The target is the anaerobic ribonucleoside-triphosphate reductase activating protein from Thermoprotei, possibly a single domain of it.

Target sequence: MSSLIYSSGWKSVSLIDVYNSVSFTLWFCGCNLKCPFCHNWRLAENDPGVCRWITIDEIVESLSTSLMFIDYLHVTGGEPLLQWASLFKLFQEAGNSLGVKRSLNTNMTLKEPFKRLLERVLVDHVATDLKLPYRELYGLPAETADKLWANYLENLKLLSDYDIPLELRIPVSRLLKPEALDESLNIVGKYLHRLSNLVVIIQPLIGPPVTTPRSVEWCVENCVAGDDDFLSMLNDVLIKHGFTKIVVRKGLA

Starting minibinder: MKKKRKKRKKFKKMVREVLQALRKGEDARELLEELFEFLRSSGLSKKEIKKMAKLLFELLEELKEQDKGPNGDFFEELEKIVEEFIKKN

A model of the two together, with the target as the first chain:
């Protein structure tokens, strides 16, 4: 069957989507979260003004011209695992036909597709956000957010059984408290420490007018990252928990 | 297939050397010229070489956006060199 992906398109070479790497970046449309700070909210909501059906053949053809530059085919979006069948076909073809490494940015809140992705050995690198406080940042009713957070924790535990490089991003909003980060690391630190290749990125959120987030009102209040002293405090919490590869990113890139 | 993969690895290494030099604030002109000589001797078609040069231009644009320091004129000079290479090929 011709595999189609609902996508807003791709960027042939990117320096900002995979840490310290060059990527071909492809955005999948659709998402199961409604993060108020999301700057991709139009594609996450399947807006037909920015999304279209793209064949895997078109993607592979364009990817082929970038092979000389890139380290990864990086898939992001929305949430690519909502289109898991097409994602798996794309990753299988890219790996088998072109020998390119496959990187997935996922919110990790979908259990079965993520489990199958790992079991089939279809991914070479994972990026995900540790969204704290999740009840605010998921943008969903509290009961739904609690379930998705439980799924996130289970998926992180599952990932720790595989030696796959992880890029863990910590979005910093006005709502992030160092104590909450400390508490979450007491829970997930044991999983993260099983990974031989982990980078933790402290990512201050940037609001309007630089970005166009889903909720301008929320982001005016909360996309005001702390000063250098606050970011240093978050870094110290990570060091306390034994993490050594920590990056503070202060821009859109 | 193995020869094409070897050439891709070599080219990719040369691109990384250009990027690393630019991130350090060093002049990457000679490295860029070496990369162009590699492309001309690679056996790629003129159309393929043009595509590679356009992608290199995009990469330089993105690196320039990351560099908030004094290297702006330097990136623009390198971009002009890439544009001239594209026009010649």
């Amino acid at each position: 069957m011709s595999s189609l992906i609902y996508s807003s398109g791709w960027k042939s070479v990117s320096l900002i989507d995979v840490y310290n790497s060059v990527s071909f970046t492809l955005w999948f449309c659709g998402c199961n979260l409604k993060c108020p700070f999301c700057h991709n909210w139009r594609l996450a909501e399947n807006d037909p003004g920015v999304c279209r059906w793209i064949t895997i053949d078109e993607i592979v053809e364009s990817l082929s011209t970038s092979l000389m530059f890139i380290d990864y085919l990086h898939v992001t979006g929305g949430e690519p695992l909502l289109q898991w069948a097409s994602l798996f076909k794309l990753f299988q073809e890219a790996g088998n036909s072109l020998g390119v490494k496959r990187s997935l940015n996922t919110n990790m809140t979908l259990k079965e597709p993520f489990k199958r992705l790992l079991e089939r050995v279809l991914v070479d690198h994972v990026a995900t956000d540790l969204k704290l406080p999740y009840r605010e940042l998921y943008g969903l009713p509290a009961e739904t957010a609690d379930k998705l957070w439980a799924n996130y924790l289970e998926n992180l535990k599952l990932l720790s059984d595989y030696d796959i490089p992880l890029e863990l991003r910590i979005p910093v909003s006005r709502l992030l408290k160092p104590e909450a980060l400390d508490e979450s690391l007491n829970i997930v630190g044991k999983y993260l420490h099983r990974l031989s290749n982990l980078v933790v990125i402290i990512q201050p959120l940037i609001g309007p007018p630089v970005t166009t987030p889903r909720s301008v009102e929320w982001c005016v209040e909360n996309c005001v990252a702390g000063d250098d002293d606050f970011l240093s405090m978050l870094n110290d919490v990570l060091i306390k928990h034994g993490f050594t590869k920590i990056v503070v990113r202060k821009g859109l890139a | 297939m193995k020869k094409k993969r070897k050439k891709r690895k070599k080219f990719k290494k040369m691109v990384r050397e250009v990027l690393q030099a630019l991130r350090k604030g060093e002049d990457a002109r000679e490295l860029l010229e070496e990369l162009f000589e590699f492309l001309r001797s690679s056996g790629l078609s003129k159309k393929e070489i043009k595509k590679m040069a356009k992608l290199l231009f995009e990469l330089l644009e993105e690196l320039k956006e990351q560099d908030k320091g004094p290297n702006g004129d330097f990136f623009e000079e390198l971009e002009k060199i890439v544009e001239e290479f594209i026009k010649k090929n």

Every structure and binding outcome here is a computed prediction, with no measurement behind it.

The first round makes the edit R23->W in the binder's first helix, where the arginine only grazes target L15. This is predicted to hurt binding badly. The tryptophan makes no more of L15 than the arginine did. Elsewhere, binder L55 gains target T65 and S66, while binder M52 loses target F69 and binder E62 loses target S14. The bulky ring may shift how the binder sits, and the starting sequence remains the working design.

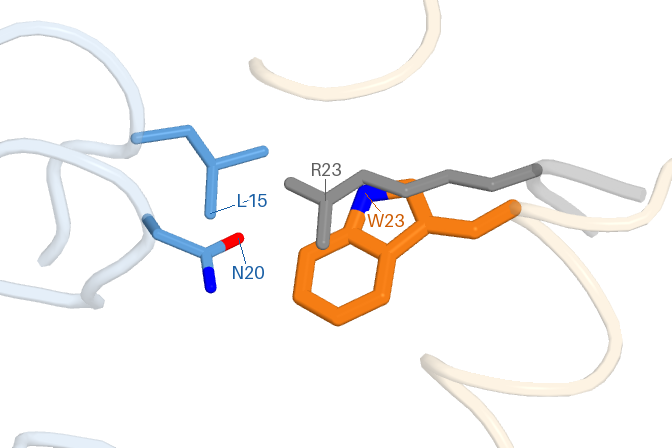
R23->W beside target L15 and N20, with the old side chain in gray, the new one in orange and target residues in blue. Dashes in these pictures mark polar contacts in a single prediction; the description keeps to bonds found in a majority of the models.

Next comes L59->I in the third helix, where the leucine lies against target V13 and L15. The modelled effect is strongly unfavorable, and the edit is dropped. The variant finds no dependable placement on the target. Isoleucine is just as hydrophobic but branches closer to the backbone, so this patch probably selects for shape as well.

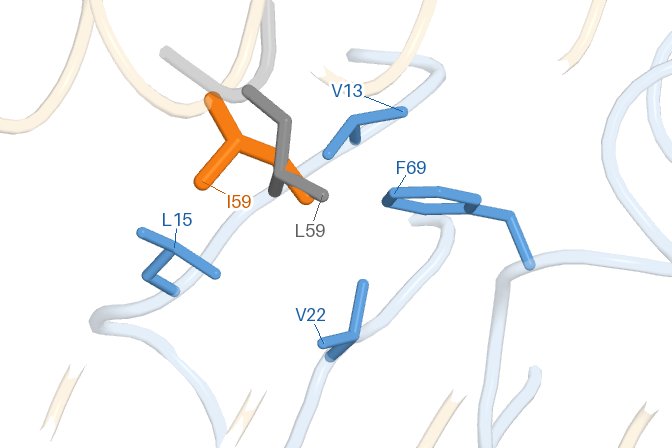
L59->I with target V13, L15, V22 and F69.

The edit L78->S falls in the fourth helix, at a residue with no lasting target contact. For predicted binding it is beneficial, and it enters the working design. The serine also stays clear of the target, while binder E62 now rests against target K11 and leaves S14. These small shifts do not clearly explain the gain, which is presumably indirect.

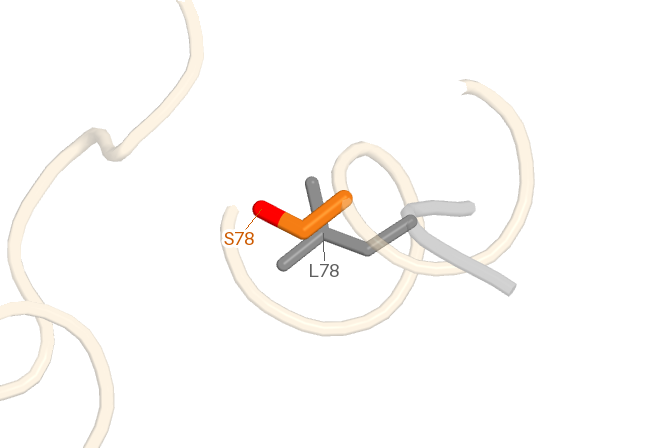
L78->S, with no target residue near enough to be drawn.

The following round pairs R16->Q with E62->H. Binder R16, in the first helix, forms a salt bridge with target D71. Binder E62, in the third, forms one with target K11, packs against K11 and L15, and hydrogen-bonds to the L15 backbone. Predicted affinity falls sharply, and the pair is discarded. No reliable complex emerges. Removing both charge pairs is a plausible cause, though their shares cannot be separated.

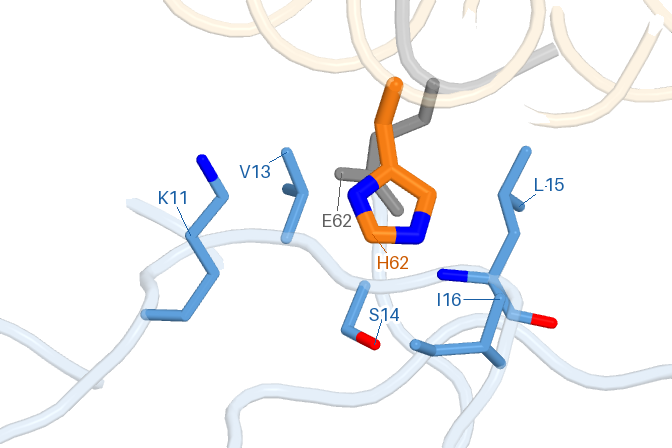
E62->H with target K11, V13, S14, L15 and I16.

F11->W and E62->K are tried together. Binder F11, in the first helix, sits against target M68 and F69, and E62 is still paired with target K11. The model suggests that these edits greatly hinder recognition, so neither is kept. The binding position becomes uncertain. Tryptophan may crowd the hydrophobic patch, and lysine would face a like charge; either could be responsible.

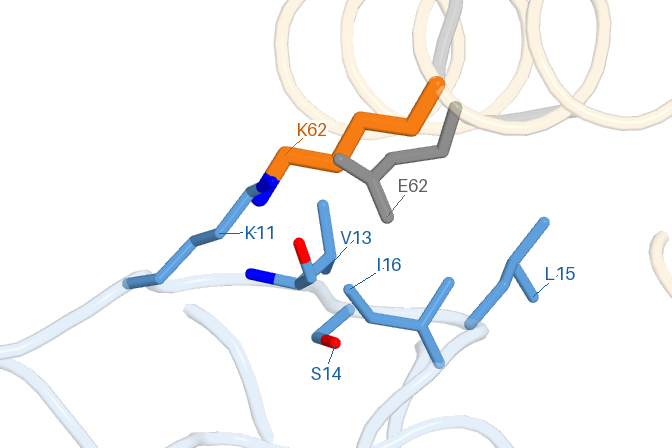
E62->K, laid onto the earlier design's pose, with target K11, V13, S14, L15 and I16.

Consider now R16->I with Q66->E. The arginine bridges to target D71, and the glutamine, in the third helix, leans on target L15. Together the edits are expected to do severe harm to binding, and they are set aside. The model cannot place this variant with confidence. Isoleucine cannot pair with an aspartate, and glutamate brings charge to a nonpolar neighbor, so both are suspects.

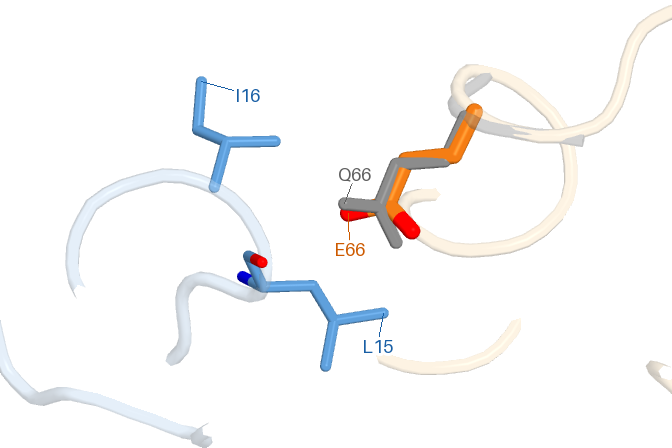
Q66->E, laid onto the earlier design's pose, with target L15 and I16.

L56->I and L63->E alter two third-helix leucines, which touch target F69 and L15 respectively. The computed effect is highly unfavorable, and both leucines stay. No trustworthy binding arrangement is found. One edit reshapes a hydrophobic contact and the other puts a carboxylate against a leucine, which may unsettle both ends of the interface at once.

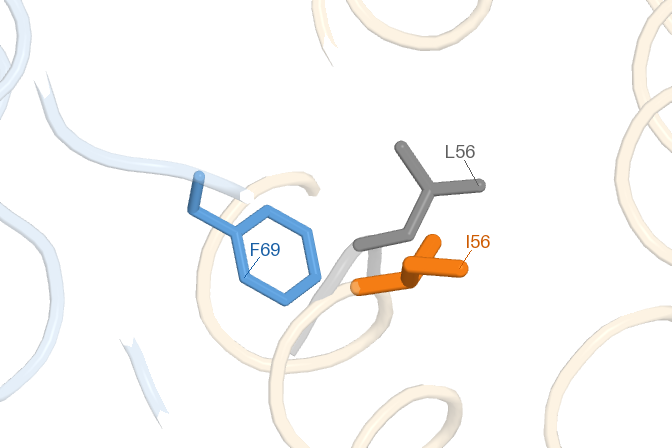
L56->I with target F69.

E62->H is then made alone, replacing the glutamate that engages target K11 and the backbone of L15. For predicted binding it is very detrimental, and the working design keeps E62. The histidine still packs against K11 and L15 and hydrogen-bonds to K11, but the salt bridge and the backbone hydrogen bond are gone. In this setting, a neutral bond to the lysine seems a poor substitute.

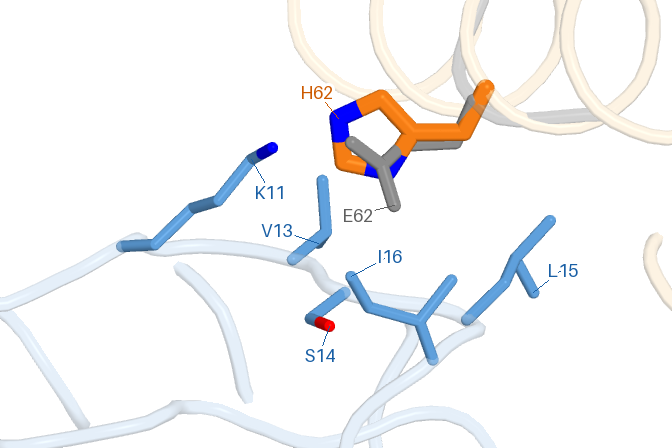
E62->H with target K11, V13, S14, L15 and I16.

The next round combines F11->Y, at the ring touching target M68 and F69, with Q66->G, at the glutamine touching target L15. Computed affinity is much reduced, and neither edit carries forward. The variant has no well-defined position on the target. Tyrosine adds a hydroxyl to a nonpolar contact, while glycine removes a side chain and tends to loosen a helix. Either or both may matter.

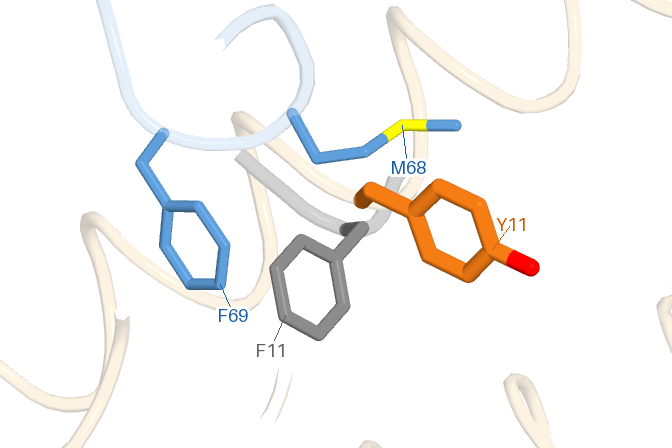
F11->Y with target M68 and F69.

E17->K changes a first-helix residue with no persistent target contact, and its companion M52->H changes a third-helix methionine lying on target M68 and F69. The model suggests that the pair enhances recognition, and both join the working design. K17 makes no steady contact, and H52 keeps the methionine's partners. A flat ring may suit this patch, or the charge reversal may act indirectly; the contacts do not say which.

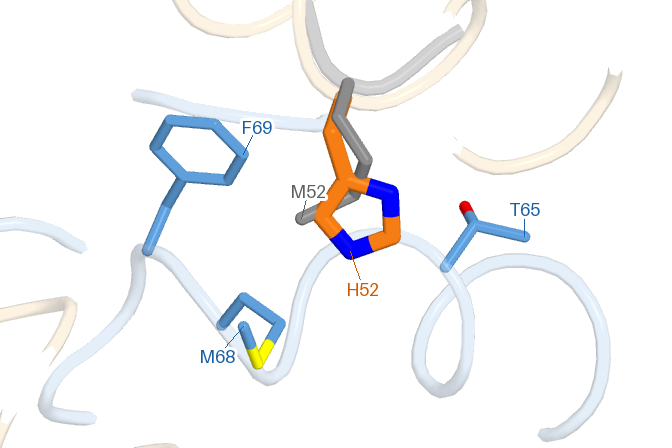
M52->H with target T65, M68 and F69.

R16->Q and E62->H return on this updated background. Here binder R16 touches target V22, hydrogen-bonds to the F69 backbone and bridges to D71, while E62 holds target K11 and L15 as before. The pair is predicted to hurt binding greatly and is not adopted. Q16 merely brushes V22. H62 lies along target S14, L15 and I16 and keeps the L15 backbone bond, but leaves K11. The loss of both salt bridges, along with the arginine's backbone bond, probably outweighs the added packing.

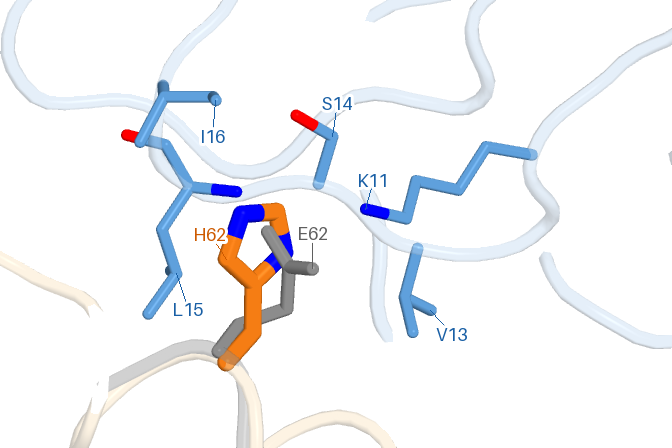
E62->H with target K11, V13, S14, L15 and I16.

Another round couples E62->H with Q66->V, replacing the glutamate paired with target K11 and the glutamine resting on target L15. The modelled effect is favorable, and both edits pass into the working design. H62 packs against target K11, S14, L15 and I16 and retains the L15 backbone bond, while V66 reaches target I16 and A253. With binder R16 still present, this wider packing may compensate for the lost K11 salt bridge. Valine is never tested alone, and the lone histidine was tried on an earlier background, so the credit belongs to the pair.

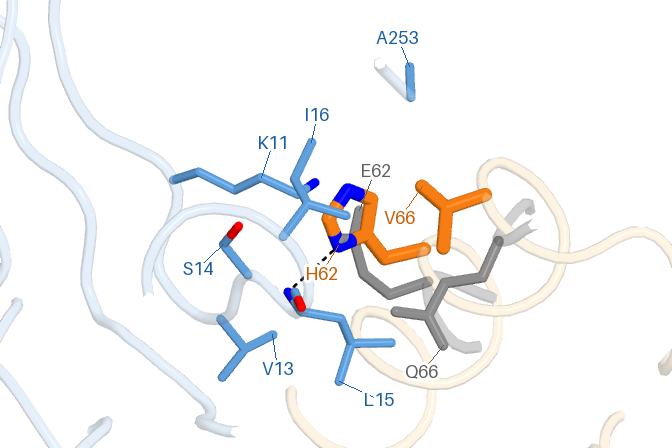
E62->H and Q66->V with target K11, V13, S14, L15, I16 and A253.

E48->Q in the third helix and K87->R in the fourth replace residues that have no regular contact with the target. For predicted binding they are about neutral, and the working design stays as it is. Neither new side chain engages the target, although binder K51 now touches target T65. Mild changes away from the interface appear to matter little here.

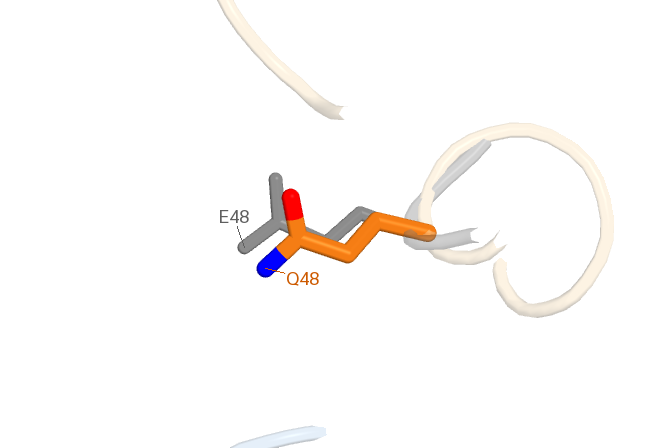
E48->Q, with no target residue near enough to be drawn.

L19->I is then paired with H62->F. The first-helix leucine barely reaches target L15, whereas the histidine lines the target's K11 to I16 stretch and bonds to its backbone. Predicted affinity drops steeply, and both edits are declined. I19 remains marginal, and F62 keeps the histidine's packing partners but loses the L15 hydrogen bond, which its ring cannot form. That loss is a likely cause, though an effect of isoleucine on the binder's fold cannot be excluded.

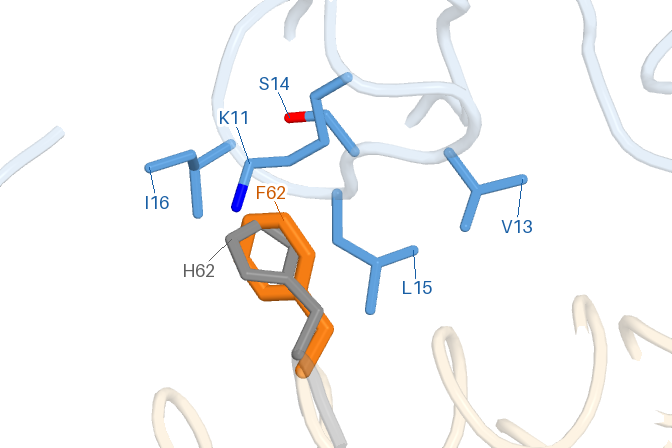
H62->F with target K11, V13, S14, L15 and I16.

The best design overall carries E17->K, M52->H, E62->H, Q66->V and L78->S. It is predicted to bind far better than the start, through a confidently modelled interface.

Final sequence: MKKKRKKRKKFKKMVRKVLQALRKGEDARELLEELFEFLRSSGLSKKEIKKHAKLLFELLEHLKEVDKGPNGDFFEESEKIVEEFIKKN

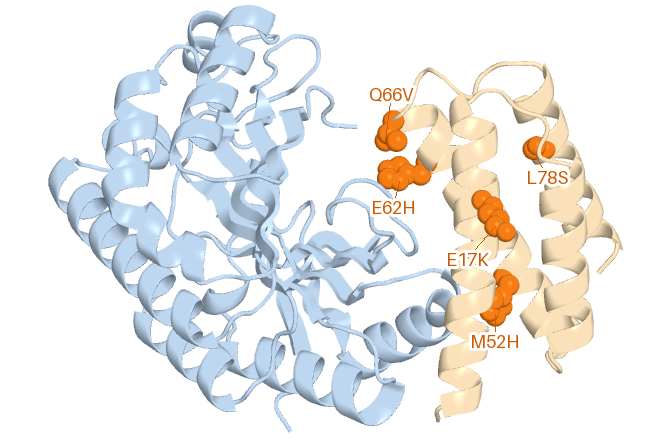
The whole final complex, with the target in pale blue, the binder in pale orange and side chains that differ from the start as orange spheres.

The predictions favor a binder that covers two neighboring hydrophobic patches. At the target's helical M68 and F69, they favor phenylalanine at binder position 11, with V15, L55 and L56 gathered around F69 and histidine accepted at 52. Long basic side chains border this patch: binder R8 and K12 pack against the target and hydrogen-bond to the backbones of its L98 and I70 respectively. Arginine is also worth keeping at binder position 16, where it can pair with target D71, although it was only ever replaced alongside another edit.

Along the target's K11 to I16 stretch, the predictions favor leucines at binder positions 59 and 63, and a side chain at 62 that can hydrogen-bond to the backbone of target L15. Glutamate serves there, and histidine with valine at 66 does better, extending the contact to target I16 and A253.

The clearest things to avoid are tryptophan at binder position 23, isoleucine at 59, and histidine at 62 without its valine partner. Evidence from paired edits also cautions against larger or more polar rings at 11, isoleucine at 19 or 56, lysine or phenylalanine at 62, glycine at 66, and acidic residues at 63 or 66, next to target L15.